The target is a pyridoxamine 5'-phosphate oxidase family protein from Gordonia.

Target sequence: MALTKPEREAFLSEPHVAALSVEAEPGRAPLTVPVWYQYEPGGRPWLLTGTESRKLQLIRTAGRFTLMVDEVSPRLMYVAVSGDAVDMVPGTRGDLQEMAARYLPPQAVDPYVEMAEKDHGPQTKLFLEPKQWVSLDLGAL

Starting antibody Fv, numbered sequentially along each chain: VH: QVQLVQSGAEVKKPGASVKVSCKAFGYTFTDYFIHWVRQAPGQGLEWVGWINPRYGKTNYAQKFQGRVTMTRDTSISTAYMELSRLRSDDTAVYYCARGAIKPFILDIWGQGTMVTVSS VL: DIQMTQSPSSVSASVGDRVTIACRASESIDTDLNWYQQRPGKAPQLLIYAADILQSGVPSRFSGSGSGTDFTLTINSLQPEDFATYYCQQREDYPFTFGGGTKLEIK

In silico complex, binder last:
Amino acid sequence: MALTKPEREAFLSEPHVAALSVEAEPGRAPLTVPVWYQYEPGGRPWLLTGTESRKLQLIRTAGRFTLMVDEVSPRLMYVAVSGDAVDMVPGTRGDLQEMAARYLPPQAVDPYVEMAEKDHGPQTKLFLEPKQWVSLDLGAL
Amino acid sequence: QVQLVQSGAEVKKPGASVKVSCKAFGYTFTDYFIHWVRQAPGQGLEWVGWINPRYGKTNYAQKFQGRVTMTRDTSISTAYMELSRLRSDDTAVYYCARGAIKPFILDIWGQGTMVTVSS
Amino acid sequence: DIQMTQSPSSVSASVGDRVTIACRASESIDTDLNWYQQRPGKAPQLLIYAADILQSGVPSRFSGSGSGTDFTLTINSLQPEDFATYYCQQREDYPFTFGGGTKLEIK
């Protein structure tokens, strides 16, 4: 049973680790890797990635990508959203703090942000303009 | 037995705030959404918003945006709804309700909390 | 906002009667419709979800039907405990609006 629009948006708003999928060169399977993302219902998901990362290079070439999140307990369900890659801008420390706070315990946020700024290269903040949704709810386990 | 138990009736003056509590029993509180729905005397039901207790995410009907705040304390399995800048037309019974497996189907309801706003 | 219109606003009926209550959405809501029963002085209780699926413990004399914009709740062979107010609610889009209610009274 597919989710309603509010149901799939509420699920995507939770800090699940997403599978990002983007088409690769002809003859190769899509690149699929885990990512953190931020999402508010009705809006555009966004993520941070290294400005020179392979995933960003492929996204620039393809102009589109998919995010998929799932859960097994307490509900067996998934949501995938696909669309256009839009609004690639330089990522900021504030973006990094927001993302870390979404996924990490409060006490781990500042150490992570300091490590990331020190050890990572430039980051790009990338938005997804949703075009298609696929979802399934198989009920409680 | 699964149930939601709400705090007692409140009488407030216009301009004040009210905070209603909703304590969950008999199930894992963080697994299910909590919705708030109100009913003015002799009137129908009106959806106010929801909170996801696991993550603290909320969504409010636009009508209440800026005046309502929904929170929770997972250590005591309790959800809260605070409504500020009260008006006489906020007089209503306020219900909390649990979202089912499909989180926007309201399968278990609290007994309701009467909030009376009068000058 | 999706407007939910219930009709009739009230109905008088006798024990044993068959009653049909209508709910109409201002735009398509597929089957994303719930029905609730509210007895006097009590909280609402879920009867039906997804337009036609009975909640666990709901008597089989209740049935729901419809998709898109037009929905129906039917009660076969009314019992004394069925005299209550019935509300539909859509869950297709925010805000999750309710119908105005249908009060079922004893004749």

All structures and binding outcomes here are computed predictions, not laboratory measurements.

What happens when the starting design, the first incumbent, has heavy phenylalanine 33 mutated to threonine, heavy asparagine 59 to serine and light tyrosine 94 to tryptophan?

The combination is predicted to be damaging and is dropped. Heavy Phe33 originally rests on target Ala10 and light Tyr94 on target Pro6, while heavy Asn59 has no steady contact. The candidate cannot be placed reliably on the target. Resizing two contacting rings may spoil the fit, but no single mutation can be blamed.

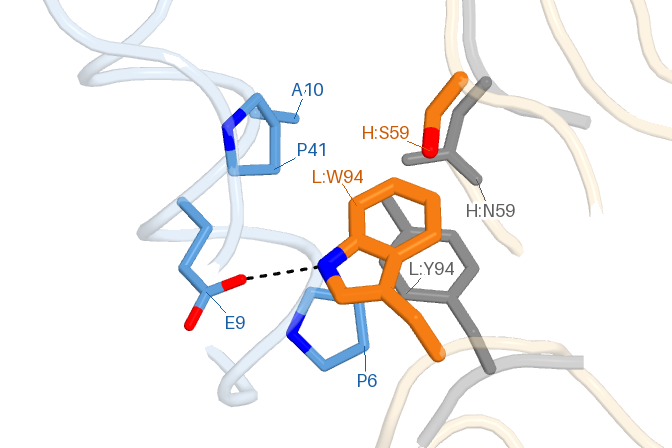
Light tyrosine 94 to tryptophan and heavy asparagine 59 to serine, with old side chains gray, new ones orange, and target Pro6, Glu9, Ala10 and Pro41 blue. The close-ups each come from a single predicted structure, whose polar contacts are dashed; the text follows the consensus of the predictions, so the two can differ.

How does heavy tyrosine 55 to arginine fare?

This mutation is predicted to be damaging, so the tyrosine stays. Its ring lies against target Glu14 and Pro15, whereas arginine yields no dependable binding geometry. A positive charge might seem suited to the glutamate, but ring packing probably matters more here.

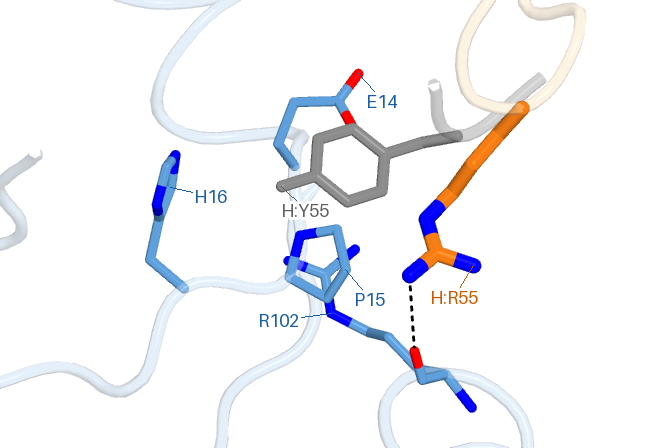
Heavy tyrosine 55 to arginine, beside target Glu14, Pro15, His16 and Arg102.

What about heavy aspartate 31 to glycine with light glutamate 92 to aspartate?

The pair is predicted to be damaging and is set aside. In the incumbent, heavy Asp31 contacts target Pro74 and makes a backbone hydrogen bond to target Arg75, while light Glu92 grazes target Thr4, Lys5 and Pro6. The candidate's placement is uncertain. Glycine removes a contacting side chain and may loosen the loop.

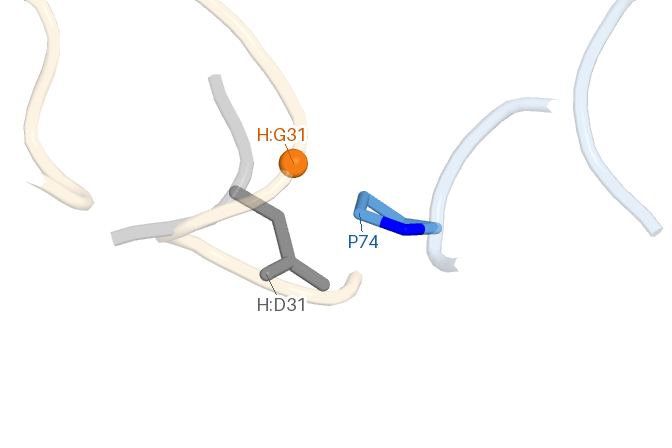
Heavy aspartate 31 to glycine, next to target Pro74.

What comes of heavy arginine 54 to lysine, heavy alanine 100 to glycine and light arginine 91 to tyrosine?

These are predicted to be tolerated, making little difference, and the incumbent stands. Light Tyr91 still leans on target Thr4 but loses the backbone hydrogen bond to it and the salt bridge to target Glu7. Heavy position 54 remains peripheral, and heavy position 100 still lacks a steady contact. Two gains may compensate: heavy Tyr55 reaches target His16, and heavy Ile101 forms a backbone hydrogen bond to target Arg75.

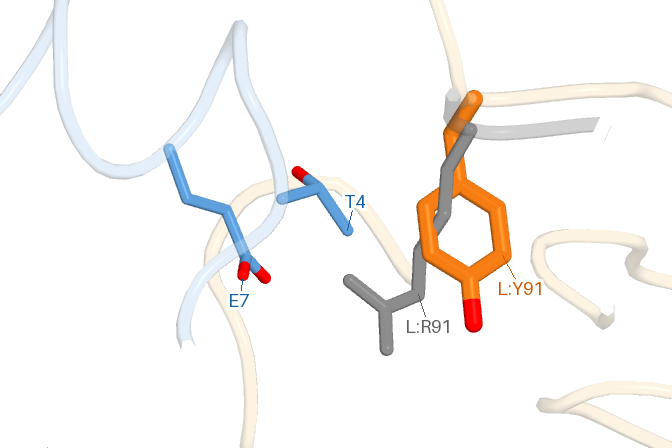
Light arginine 91 to tyrosine, with target Thr4 and Glu7.

What does light glutamate 92 to aspartate do alone?

It is predicted to be advantageous, and this candidate becomes the incumbent. The shorter side chain only brushes target Lys5 and Pro6, which hardly explains the gain. The effect may be indirect: heavy Arg54 now meets target Pro74, and heavy Lys57 hydrogen-bonds to target Gln38 and the backbone of target Tyr39, although light Arg91 stops packing against target Thr4. Suspicion for the earlier pair therefore falls on heavy Gly31.

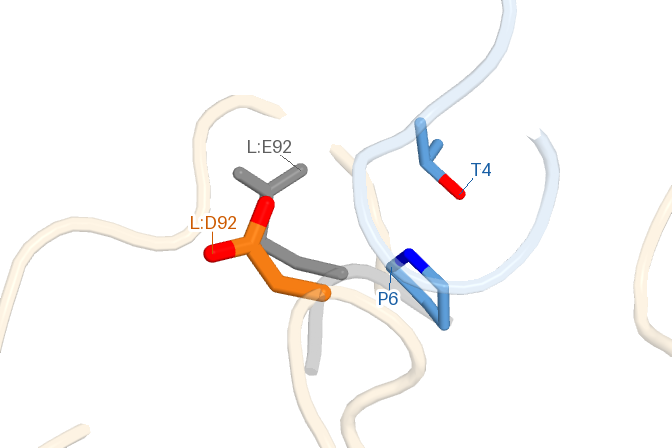
Light glutamate 92 to aspartate, near target Thr4 and Pro6.

How does the design respond to heavy tryptophan 50 to glutamine, heavy lysine 102 to glycine and light aspartate 32 to isoleucine?

The predicted effect is damaging, and none is kept. Heavy Gln50 gives up the tryptophan's contacts with target Ala10 and Pro41. The incumbent's heavy Lys102 lies against target Met1, Leu3, Glu7 and Asp137, with a salt bridge to that glutamate and a hydrogen bond to the target Ala2 backbone; glycine merely skims target Glu7 and Arg75. Light Ile32 sits more firmly on target Thr4, apparently too little to offset the heavy-chain losses.

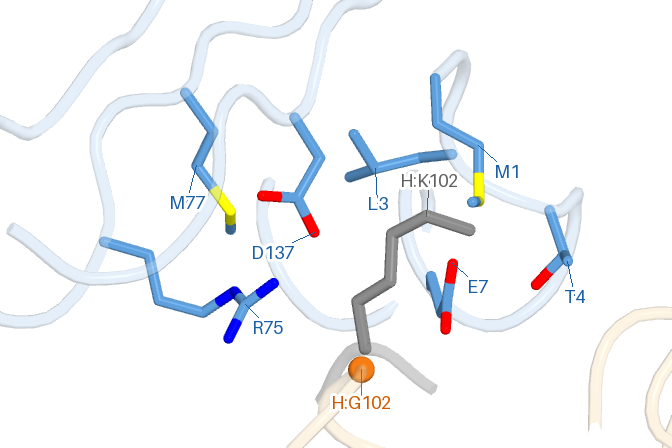
Heavy lysine 102 to glycine, among target Met1, Leu3, Glu7, Arg75 and Asp137.

What follows from heavy lysine 57 to isoleucine with light arginine 91 to methionine?

Together they are predicted to be advantageous, and both enter the incumbent. Heavy Ile57 retains contact with target Ser13 while losing the hydrogen bonds to target Gln38 and Tyr39 and a salt bridge to target Glu40. It also removes a positive charge close to target Arg102. Light Met91 surrenders the salt bridge to target Glu7 and only grazes target Thr4 and Pro6. Relief of repulsion may outweigh these losses, though neither mutation is tested alone.

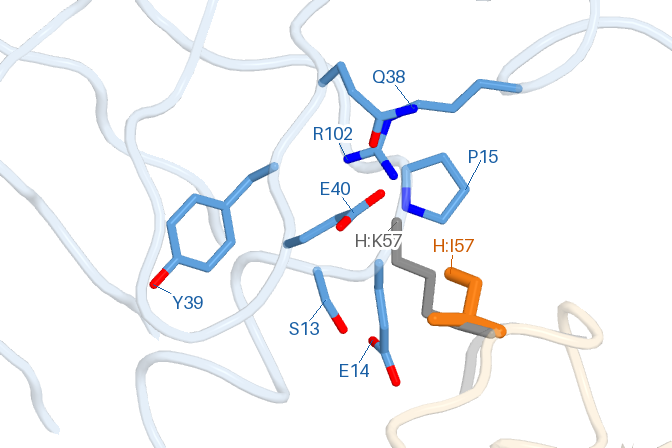
Heavy lysine 57 to isoleucine, with target Ser13, Gln38, Tyr39, Glu40 and Arg102.

Where do heavy lysine 102 to serine and light methionine 91 to tyrosine lead?

This pairing is predicted to be damaging, leaving the incumbent in place. Heavy Ser102 trades the lysine's broad contacts for a hydrogen bond to target Glu7, and light Tyr91 is as marginal as the methionine. Neighbors also let go: heavy Ile101 of target Phe11, light Tyr94 of target Pro41, and heavy Phe104 of its backbone hydrogen bond to target Glu7. That suggests a poorer fit beyond the mutated sites.

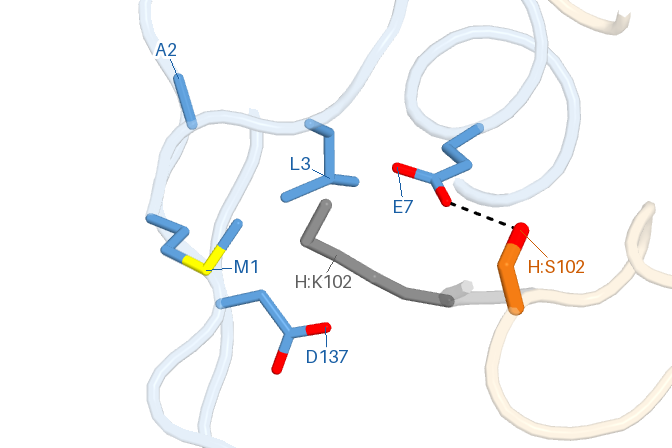
Heavy lysine 102 to serine, beside target Met1, Ala2, Leu3, Glu7 and Asp137.

What if heavy lysine 102 to serine comes instead with heavy alanine 100 to proline and light aspartate 93 to glutamate?

This set is predicted to be advantageous, and all three are carried forward. Heavy Ser102 now nestles against target Glu7, hydrogen-bonds to it and to target Asp137, and makes a backbone hydrogen bond to target Arg75. Heavy Phe104 gains contact with target Ala10. Light Glu93 loses the aspartate's packing and salt bridge with target Lys5. Heavy Pro100 has no steady contact but may shape the loop to suit the serine, whose value seems to depend on its context.

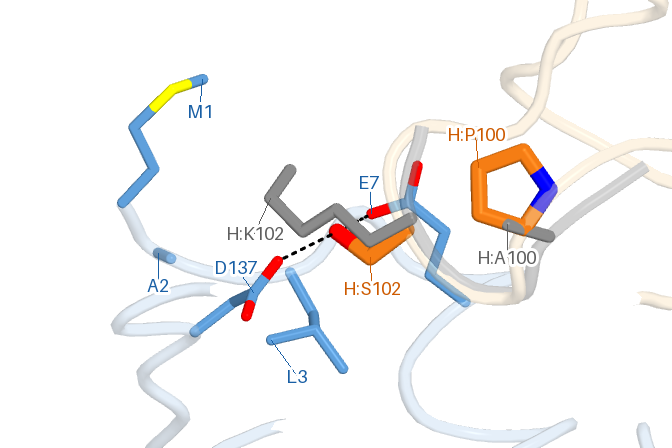
Heavy lysine 102 to serine and heavy alanine 100 to proline, with target Met1, Ala2, Leu3, Glu7 and Asp137.

How do heavy asparagine 52 to serine and light phenylalanine 96 to tryptophan turn out?

They are predicted to be damaging and are discarded. Heavy Ser52 preserves the hydrogen bond to target Glu14 and adds packing there, while light Trp96 stays on target Pro6. Other heavy-chain residues even gain contacts along target Glu14 to His16, so the contacts do not explain this result.

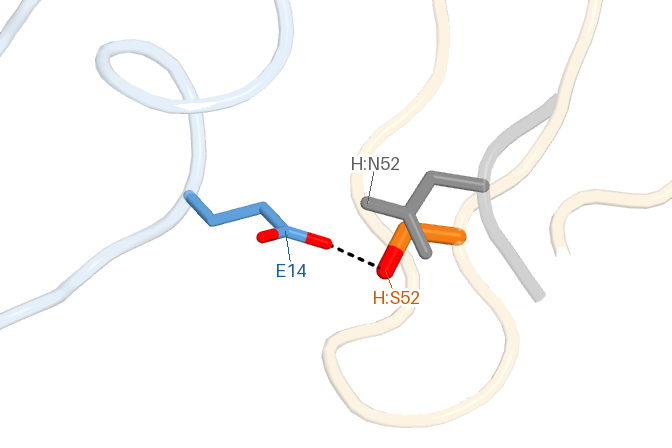
Heavy asparagine 52 to serine, next to target Glu14.

What is the effect of heavy tyrosine 55 to valine with heavy proline 103 to tyrosine?

It is predicted to be severely damaging, and the incumbent holds. Valine replaces the ring lying on target Glu14 and Pro15, and a bulky tyrosine replaces a proline that scarcely reaches target Glu7. No trustworthy complex emerges. Lost packing, an altered loop shape or both could be responsible.

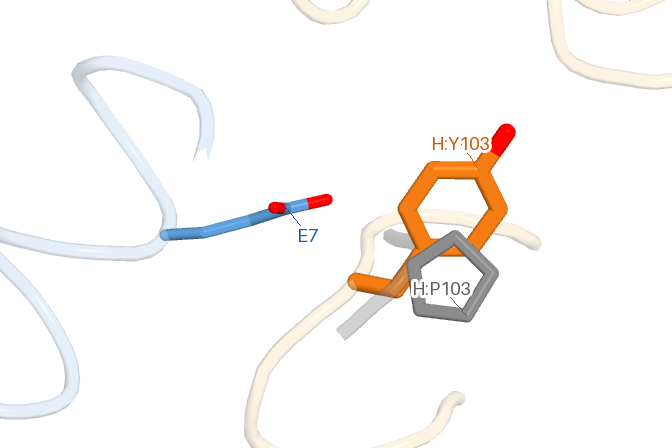
Heavy proline 103 to tyrosine near target Glu7, with the candidate laid onto the incumbent's pose.

And heavy phenylalanine 33 to valine with heavy isoleucine 101 to arginine?

These are predicted to be highly damaging, and neither is adopted. The incumbent's heavy Phe33 covers target Ala10, and its heavy Ile101 fits against target Ala10, Phe11 and Met77. The candidate has no reliable placement. Putting a charge on this nonpolar patch while shrinking its aromatic cover is plausibly costly.

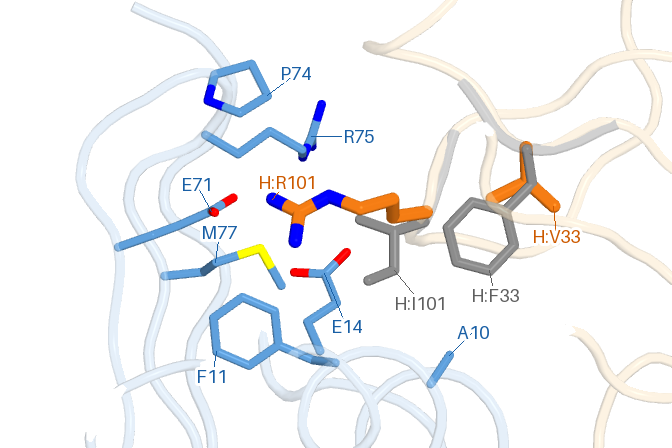
Heavy isoleucine 101 to arginine and heavy phenylalanine 33 to valine, laid onto the incumbent's pose by target Ala10, Phe11, Glu14 and Met77.

How does heavy tyrosine 55 to leucine perform by itself?

This single mutation is predicted to be severely damaging and is rejected. The tyrosine's contact with target Glu14 and Pro15 gives way to an uncertain binding arrangement. Together with the arginine result, this suggests that neither length nor hydrophobicity can replace the flat ring, although no other aromatic residue is tried here.

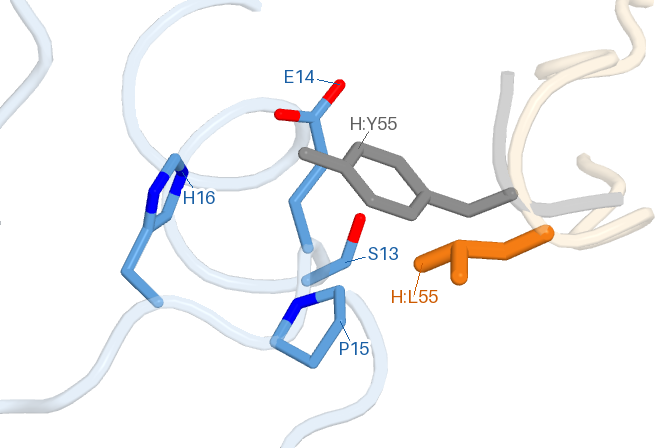
Heavy tyrosine 55 to leucine, alongside target Ser13, Glu14, Pro15 and His16.

What results from heavy arginine 54 to tyrosine, heavy proline 103 to histidine and light aspartate 32 to tyrosine?

The trio is predicted to be strongly damaging, so the incumbent remains. Heavy Tyr54 loses the arginine's contact with target Pro74, while heavy His103 still skims target Glu7 and light Tyr32 still rests on target Thr4. Heavy Ile101 leaves target Met77, and heavy Ser102 loses its hydrogen bonds to target Glu7 and Arg75. Replacing the proline may disturb this loop, but its role is not isolated.

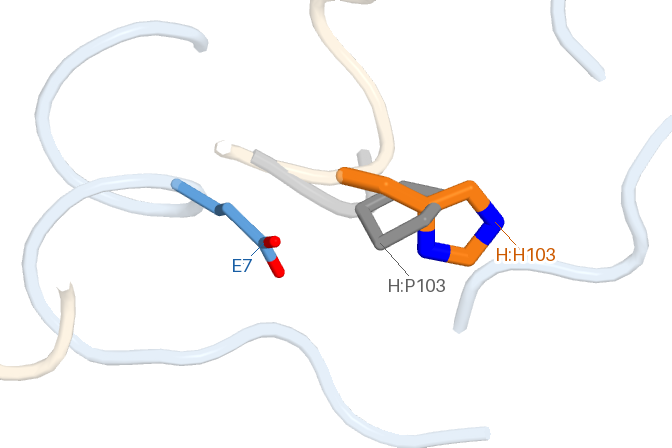
Heavy proline 103 to histidine, beside target Glu7.

The best design overall carries heavy Ile57, Pro100 and Ser102 with light Met91, Asp92 and Glu93. Together these mutations are predicted to be highly advantageous over the start, and the interface is modelled with confidence.

Final sequence: VH: QVQLVQSGAEVKKPGASVKVSCKAFGYTFTDYFIHWVRQAPGQGLEWVGWINPRYGITNYAQKFQGRVTMTRDTSISTAYMELSRLRSDDTAVYYCARGPISPFILDIWGQGTMVTVSS VL: DIQMTQSPSSVSASVGDRVTIACRASESIDTDLNWYQQRPGKAPQLLIYAADILQSGVPSRFSGSGSGTDFTLTINSLQPEDFATYYCQQMDEYPFTFGGGTKLEIK

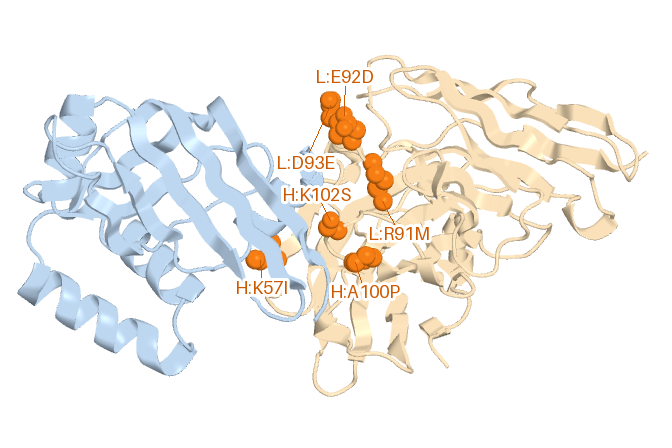
The whole final complex, with the target pale blue, the binder pale orange and side chains that differ from the start as orange spheres.

The predictions favor aromatic and nonpolar cover for the target helix bearing Pro6, Ala10 and Phe11, supplied by heavy Phe33, Trp50, Ile101 and Phe104 and light Tyr94 and Phe96. They favor tyrosine at heavy 55 against target Glu14 and Pro15, with heavy Asn52 hydrogen-bonding to that glutamate. Heavy Asp31 and Arg54 flank target Pro74, and light Asp32 meets target Thr4.

Target Glu7 and Asp137 appear to want a hydrogen-bond donor at heavy 102: lysine, or serine in the company of heavy Pro100 and light Glu93. Uncharged side chains at heavy 57 and light 91 are favored as a pair, even at the cost of salt bridges, as is the shorter acid at light 92. The predictions argue most directly against aliphatic or positively charged replacements for heavy Tyr55. More tentatively, since these come in combinations, they discourage shrinking heavy Phe33 or Trp50, charging heavy 101, placing glycine at heavy 31 or 102, and replacing heavy Pro103 with an aromatic residue.